User: What chemical problem does this site pose for a nanobody? The target is a LIM zinc-binding domain-containing protein from Digenea, possibly just one domain of it.

Target sequence: MPKTEKCVRCGKSVYANERMEAGDKIWHRLCFRCSVCDMSLNLNNYAQSDQILYCKKHYQENVLAKNTQTPI

Starting nanobody: QVQLQESGGGLVQPGGSLRLSCAASGSISSFSSLGWYRQDPGKGRELVALIYVAGVTRYAGSVKGRFTISRDNAKNTVYLEMSSLKPEDTAVYYCNARNMPSPDRLEHFWGQGTQVTVSS

Predicted complex (target, then binder):
């Protein structure tokens, strides 16, 4: 039985020609998008927190800005 | 084409609970992701929770352990169960749906928002 990898976002099989791996999860290239704005991501422009994909802008706004604004 | 309508917001005391609902005018079973976002006055929109079509859920760190996203495909409804509410959770909450009807096409839909106010 061939081993199939499943996209974490859509749950469908991912084959070699469209495979992205990030955060120990498998994605279709087309499913690899910012969770806030749906901008297409790649290994050079993605960020991740709590297993959520972000573009760098929304990583700063949703993750880093919230962490740096916490009380001392 | 798909319309989203949030409900269930309101005024609640710190430590309280609310359940938000987002009713869709059509089937939500095929959307690649469904989610809740919130926005404070004067700030950008913040992701709160996601549920992917595969059933995988994701939560922003600030709400993890307190909020639960779920969906009921038969009712075309997405829920956000909020507990242990804090004043910092005060915001307008928006439902969002994203669909990929073809490999090169992305659709997204937003609700009108529902106010959640956590104050004594």

Expert: The site mixes greasy patches, exposed backbone and charges of both signs, so a binder must cover the nonpolar parts while giving the polar ones partners. All structures and binding effects here are computed predictions, not measurements. Numbering runs sequentially along each chain, without an antibody scheme.

At the start, the binder's CDR2 lies against the target's Val8, Arg9 and Cys10, while its CDR3 reaches target Leu30, Ser35, Val36 and Asp38. The framework takes part too, with binder Glu46 and Lys64 forming salt bridges to target Lys66 and Asp50, respectively. Each step makes one or more swaps in the binder and is compared with the parent sequence, the best design so far.

User: How does predicted affinity change with Y52D/A54G?

Expert: Predicted affinity holds about steady, so the parent stays. In CDR2, Tyr52 rests on the target's Val8, Arg9 and Trp27, whereas Asp52 rests on target Cys10. Gly54 gives up alanine's faint contact. Elsewhere, binder Ser30 and Arg58 gain hydrogen bonds to target Lys12 and Val8, which may offset the lost aromatic packing.

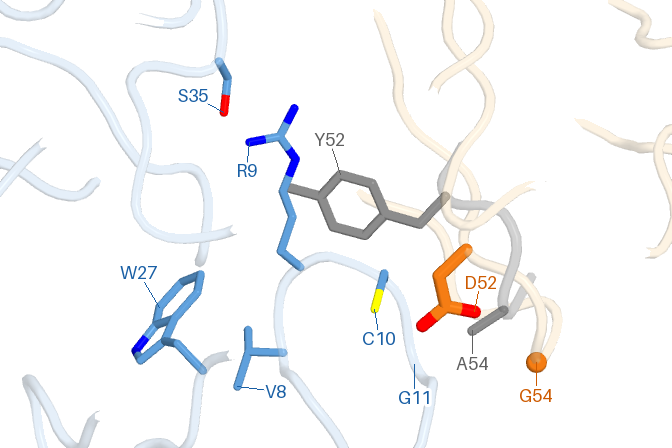
Y52D/A54G near target Val8, Arg9, Cys10 and Trp27, with old side chains gray, new ones orange and target residues blue. These views use one predicted model apiece and draw its polar contacts as dashes; only those that persist from model to model count as bonds in the text.

User: Following Y59L, how does the binder compare with the parent sequence?

Expert: It is predicted to bind comparably, and the swap is not kept. Tyrosine and leucine at this CDR2 position both only graze the target's Asp50 and Ile52, so the ring seems to add little to the interface.

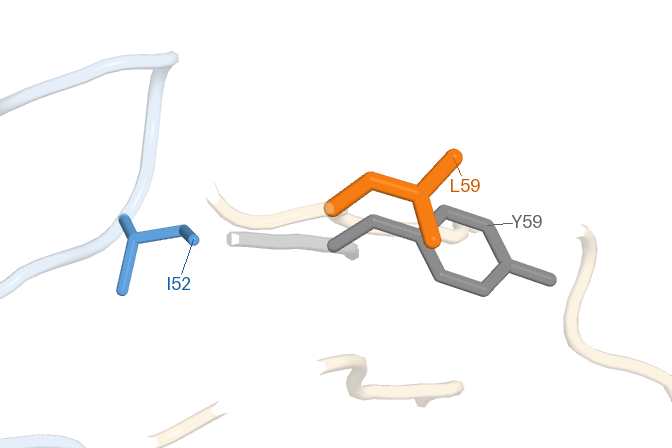
Y59L beside target Ile52.

User: If I drop S32T/Y52R, would I miss a better binder?

Expert: No, predicted binding declines sharply. The variant has no reliable docked arrangement. In the parent, CDR1's Ser32 brushes the target's Arg9, and Tyr52 also lies against it. Arginine at 52 could repel that positive charge, and threonine's extra methyl could crowd it, but the two effects cannot be separated.

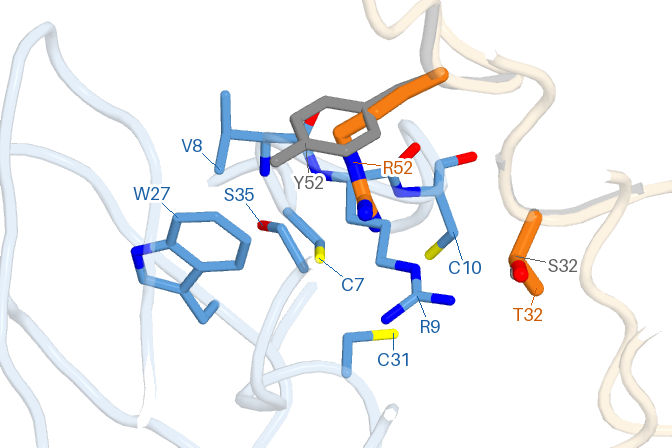
S32T/Y52R overlaid on the parent's pose, near target Val8, Arg9 and Trp27.

User: Would L50S make the binder better?

Expert: Probably not; it looks far worse, with no convincing model of the complex. CDR2's Leu50 makes only slight contact with the target's Ser35, which does not explain so large a loss. Perhaps its nonpolar bulk supports the binder's own surface.

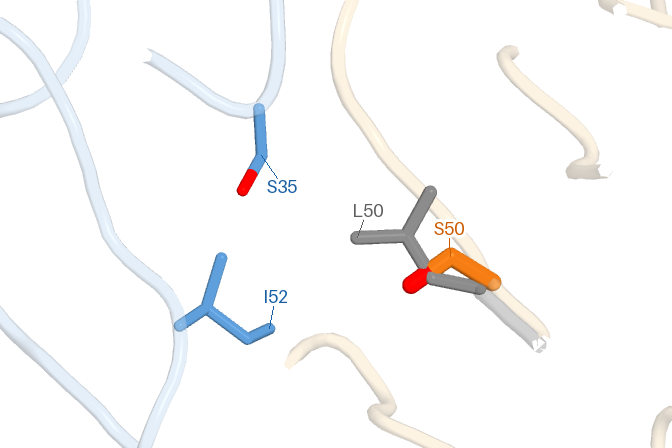
L50S overlaid on the parent's pose, near target Ser35 and Ile52.

User: Would you expect S32R/A54I to help the binder engage the target?

Expert: No, it is expected to hinder engagement severely, and no dependable pose emerges. Arg32 would put a long, positive side chain beside the target's Arg9. Ile54 adds branched bulk where alanine skims target Val8, Arg9 and Gly11. Either could be responsible.

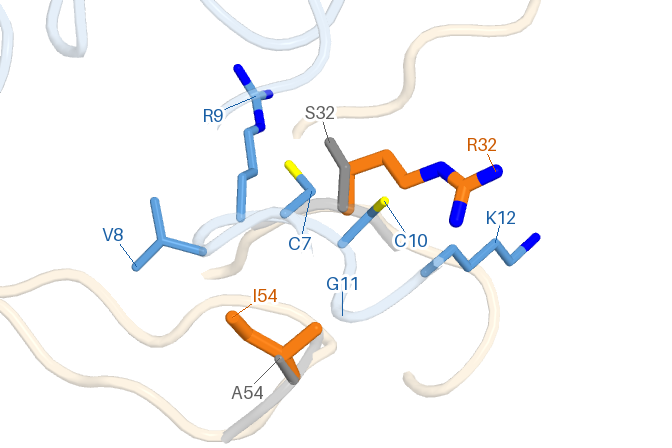
S32R/A54I overlaid on the parent's pose, near target Val8, Arg9 and Gly11.

User: Rate A54L as positive, negative or null for affinity.

Expert: Positive, the prediction says, and this becomes the parent sequence. Where alanine hardly reaches the target, Leu54 settles against target Gly11. Glycine has no side chain, so it plausibly leaves a surface that a longer nonpolar residue can cover. Binder Val56 also gains packing on target Lys25, and binder Arg58 gains a hydrogen bond to the backbone of target Gly23, though binder Arg98 stops packing on target Asp38.

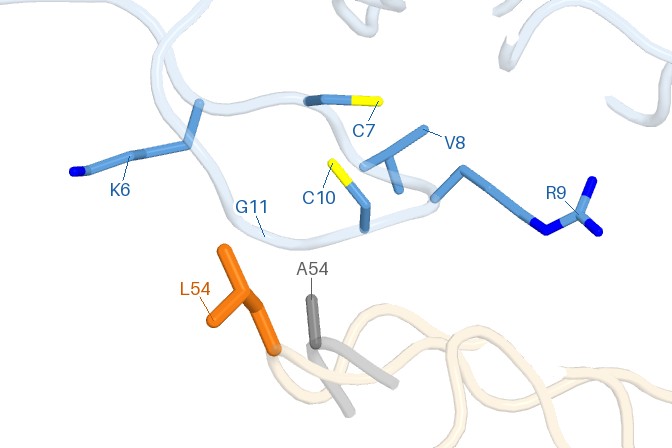
A54L beside the target stretch from Lys6 to Gly11.

User: What happens to predicted affinity with S32L/R58Y?

Expert: Predicted affinity falls steeply, and the binder has no trustworthy placement. In the new parent, Ser32 packs against and hydrogen-bonds to the target's Arg9, while CDR2's Arg58 bonds to the backbone of target Gly23 and Gln51 and lies on Gln51 and Ile52. Leucine may be too large for serine's place, or a rigid ring may fit poorly at 58. This step cannot tell which.

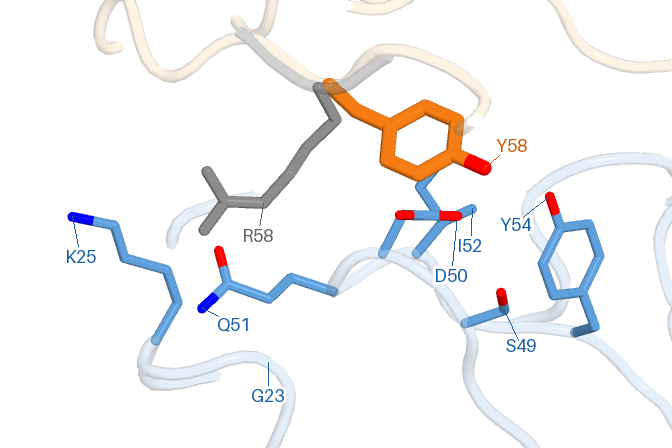
R58Y overlaid on the parent's pose, near target Gly23, Gln51 and Ile52.

User: How does V53G compare with the parent sequence?

Expert: It is predicted to bind worse. Val53 in CDR2 covers the target's Cys10, whereas Gly53 makes a backbone-to-backbone hydrogen bond with target Arg9. Binder Ser32 shifts from Arg9 to Cys10, and binder Tyr52 leaves target Trp27. Removing the side chain probably loosens the loop as well as costing nonpolar contact.

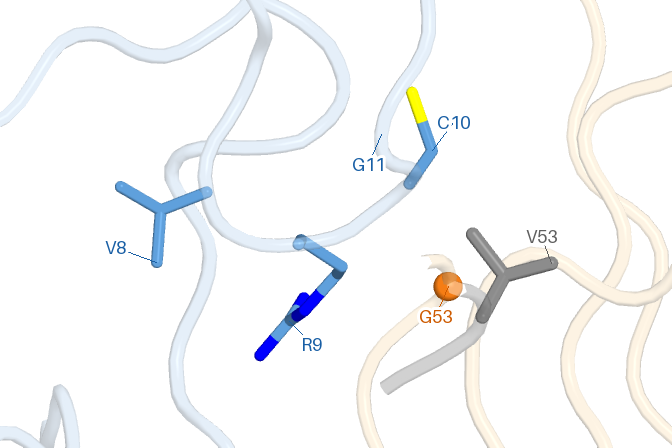
V53G beside target Arg9 and Cys10.

User: Would leaving out S32A mean missing a better binder?

Expert: No, computed binding drops drastically, with no credible pose. Alanine removes only the hydroxyl of Ser32, the group suited to hydrogen bonding with the target's Arg9. This lone swap shows that the position is sensitive even when no bulk is added, and it makes the earlier swaps at 32 more suspect.

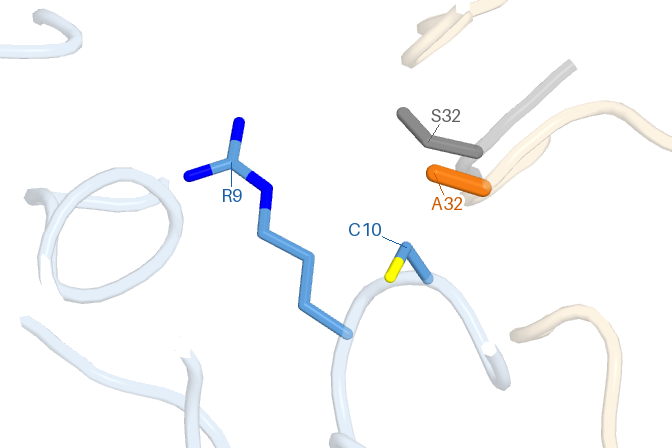
S32A beside target Arg9 and Cys10.

User: Would S33D/V53G improve the binder?

Expert: Probably not; the prediction is far worse, and the complex has no settled arrangement. CDR1's Ser33 has no lasting target contact, and Val53 covers target Cys10. V53G alone does less harm, so Asp33 seems to add damage, at least in this pairing. The contacts do not show why.

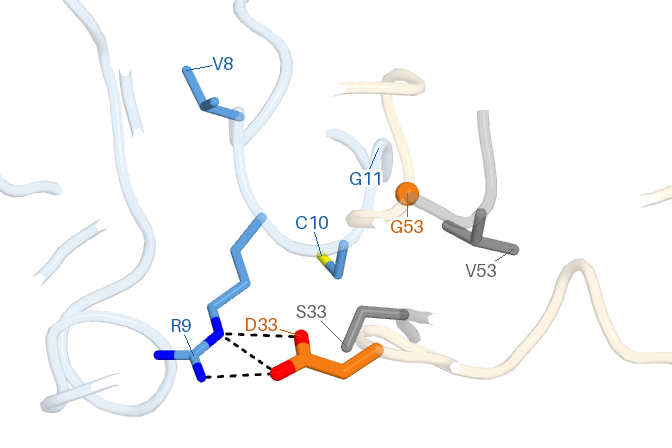
S33D/V53G near target Val8, Arg9, Cys10 and Gly11.

User: Should P103Q help engagement?

Expert: No, it is predicted to hinder it. Proline and glutamine at this CDR3 position both just skim the target's Leu30, so direct contact offers little explanation. Proline's ring may help hold the loop's shape. Farther off, binder Arg58 trades its hydrogen bond to target Gly23 for one to Gln51.

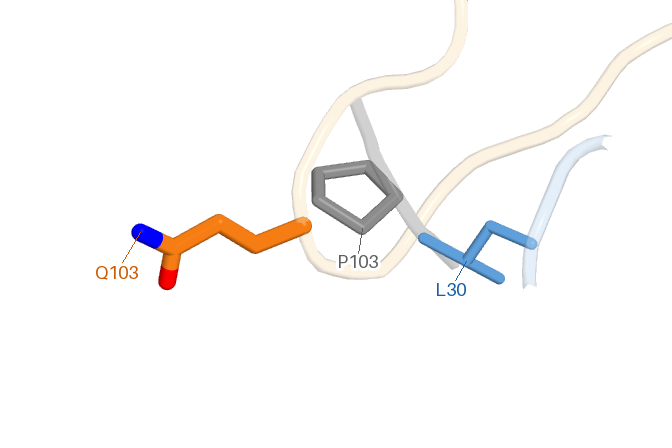
P103Q beside target Leu30.

User: Is Y52N positive, negative or null for affinity?

Expert: Strongly negative in the prediction, with no reliable docking. Asparagine cannot reproduce the broad face that Tyr52 presents to the target's Val8, Arg9 and Trp27. Size alone is not the whole story, since the similarly small aspartate is tolerated alongside Gly54 in the starting design. Its negative charge near target Arg9, or the different neighbor, may compensate there.

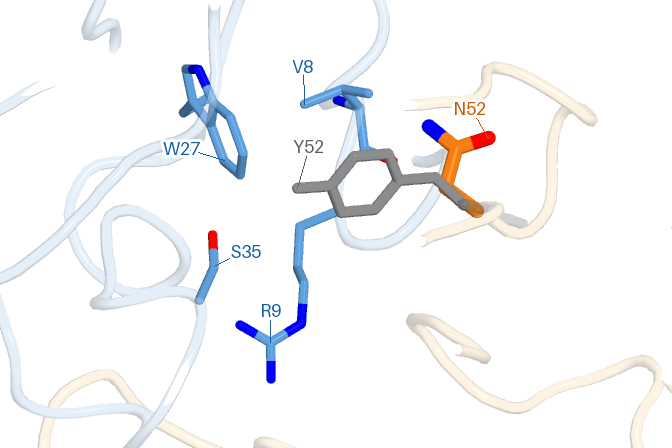
Y52N overlaid on the parent's pose, near target Val8, Arg9 and Trp27.

User: Describe the change in predicted affinity from V53G/M100I.

Expert: Predicted affinity falls. Gly53 again gives up the target's Cys10 and only grazes Arg9. In CDR3, the flexible Met100 lies on target Leu30 and Cys31, while the shorter, branched Ile100 merely brushes target Leu30 and Arg33. V53G is unfavorable by itself, so isoleucine offers no rescue, but its own cost is unclear.

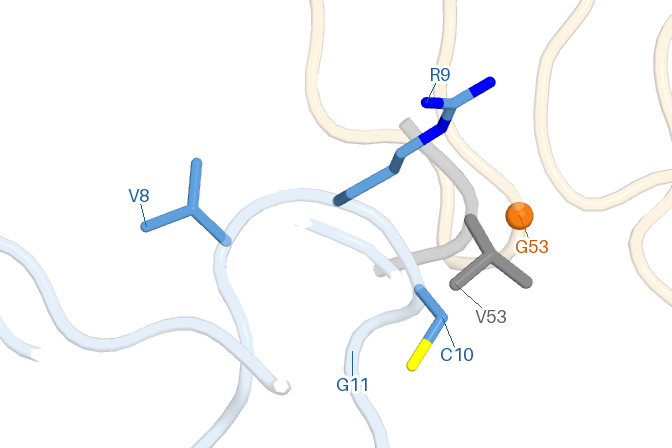
V53G beside the target stretch from Val8 to Gly11.

User: Following Y52P, how does binding compare with the parent's?

Expert: Modelled binding is much worse, and no convincing pose is found. Proline removes the aromatic surface that meets the target's Val8, Arg9 and Trp27. It also restricts the backbone and lacks an amide hydrogen, which could distort CDR2.

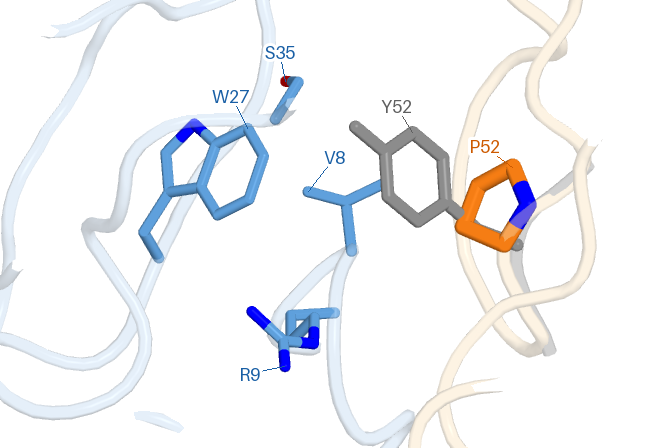
Y52P overlaid on the parent's pose, near target Val8, Arg9 and Trp27.

User: Would I lose a better binder by skipping V53G/L106M?

Expert: No, predicted binding declines. Gly53 again exchanges packing on the target's Cys10 for a backbone bond to Arg9. CDR3's Leu106 sits against target Arg33 and Asp38, but Met106 touches them and Leu30 only lightly. The glycine could account for the decline, so methionine cannot be judged separately.

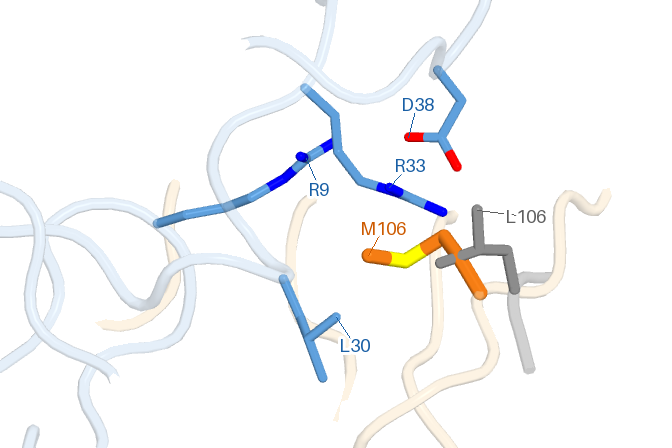
L106M near target Leu30, Arg33 and Asp38.

User: Would R98Y make the binder better?

Expert: Probably not; it looks worse in the prediction. CDR3's Arg98 donates hydrogen bonds to the backbone of the target's Ser35 and Val36 and forms a salt bridge with its Asp38. Tyr98 leans on target Arg9 instead. A neutral ring seems a poor substitute for a positive group that serves both backbone carbonyls and a carboxylate.

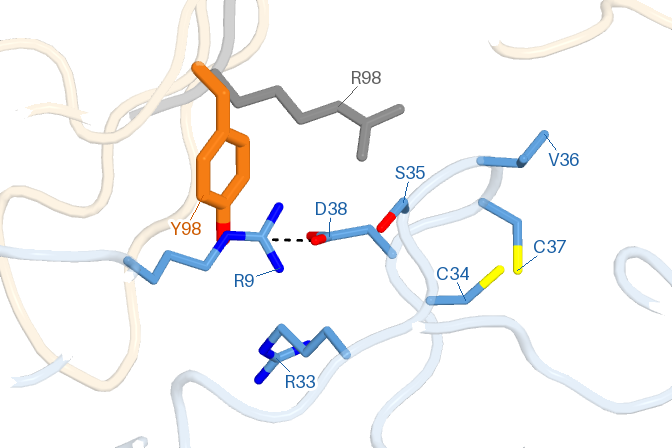
R98Y near target Arg9, Ser35, Val36 and Asp38.

User: Would you expect R58V/H108G to help engagement?

Expert: Yes, it is predicted to help, and both swaps are carried forward. Val58 keeps the packing on the target's Gln51 and Ile52 without arginine's backbone hydrogen bonds. In CDR3, Gly108 gives up histidine's hydrogen bond and packing with target Asp38, while binder Arg98 regains packing there. Binder Met100 now reaches target Arg9, although Ser32 loses its hydrogen bond to that residue.

Valine may supply the useful nonpolar contact without a charge near target Lys25, or glycine may make room for Arg98. Neither swap is tested alone, so the credit is shared.

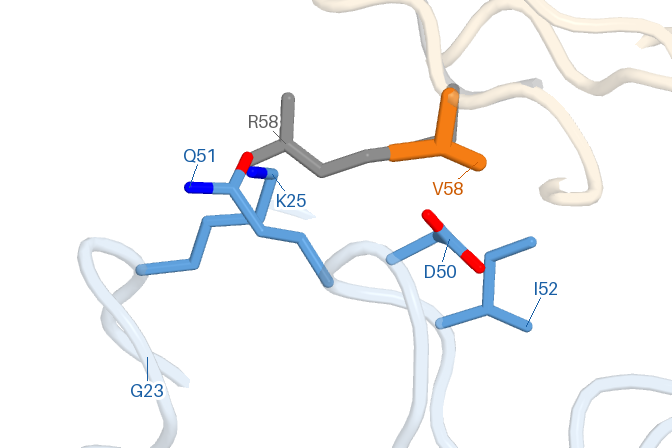
R58V near target Gly23, Lys25, Gln51 and Ile52.

User: Which design comes out best overall?

Expert: The one carrying A54L/R58V/H108G. It is predicted to bind far better than the start, with moderate confidence in the modelled interface.

Final nanobody: QVQLQESGGGLVQPGGSLRLSCAASGSISSFSSLGWYRQDPGKGRELVALIYVLGVTVYAGSVKGRFTISRDNAKNTVYLEMSSLKPEDTAVYYCNARNMPSPDRLEGFWGQGTQVTVSS

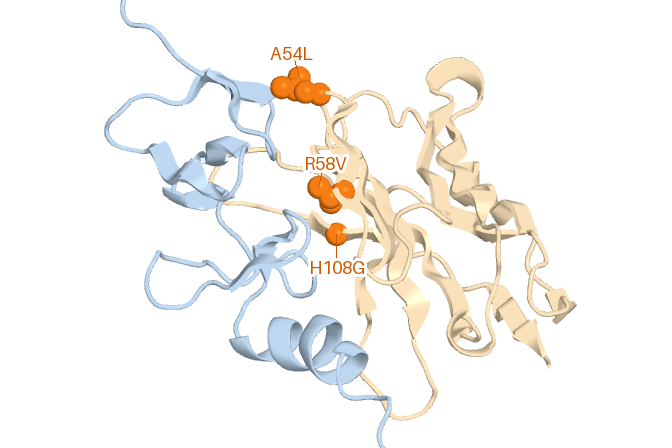
The whole final complex, with the target pale blue, the binder pale orange and side chains that differ from the start as orange spheres.

User: What does this target want from a binder?

Expert: The predictions favor nonpolar coverage from CDR2: Tyr52 on the target's Val8 and Trp27, Val53 on its Cys10, and Leu54 on its Lys6 and Gly11. Binder Val58, on target Gln51 and Ile52, is favored in combination with Gly108.

They also favor serine at binder position 32 beside target Arg9, even though its hydrogen bond does not survive in the best design, and arginine at 98 for the target's Asp38 and nearby backbone. Binder Met100 and Leu106 add packing. The framework salt bridges from Glu46 and Lys64 persist, but no swap tests them.

The predictions argue against alanine at binder position 32, serine at 50, asparagine or proline at 52, glycine at 53 and tyrosine at 98. Added positive charge beside target Arg9 also looks risky, though that evidence comes from paired swaps. Light contact does not make a position free to change: binder Tyr59 tolerates leucine, but Leu50 and Pro103 look worth keeping.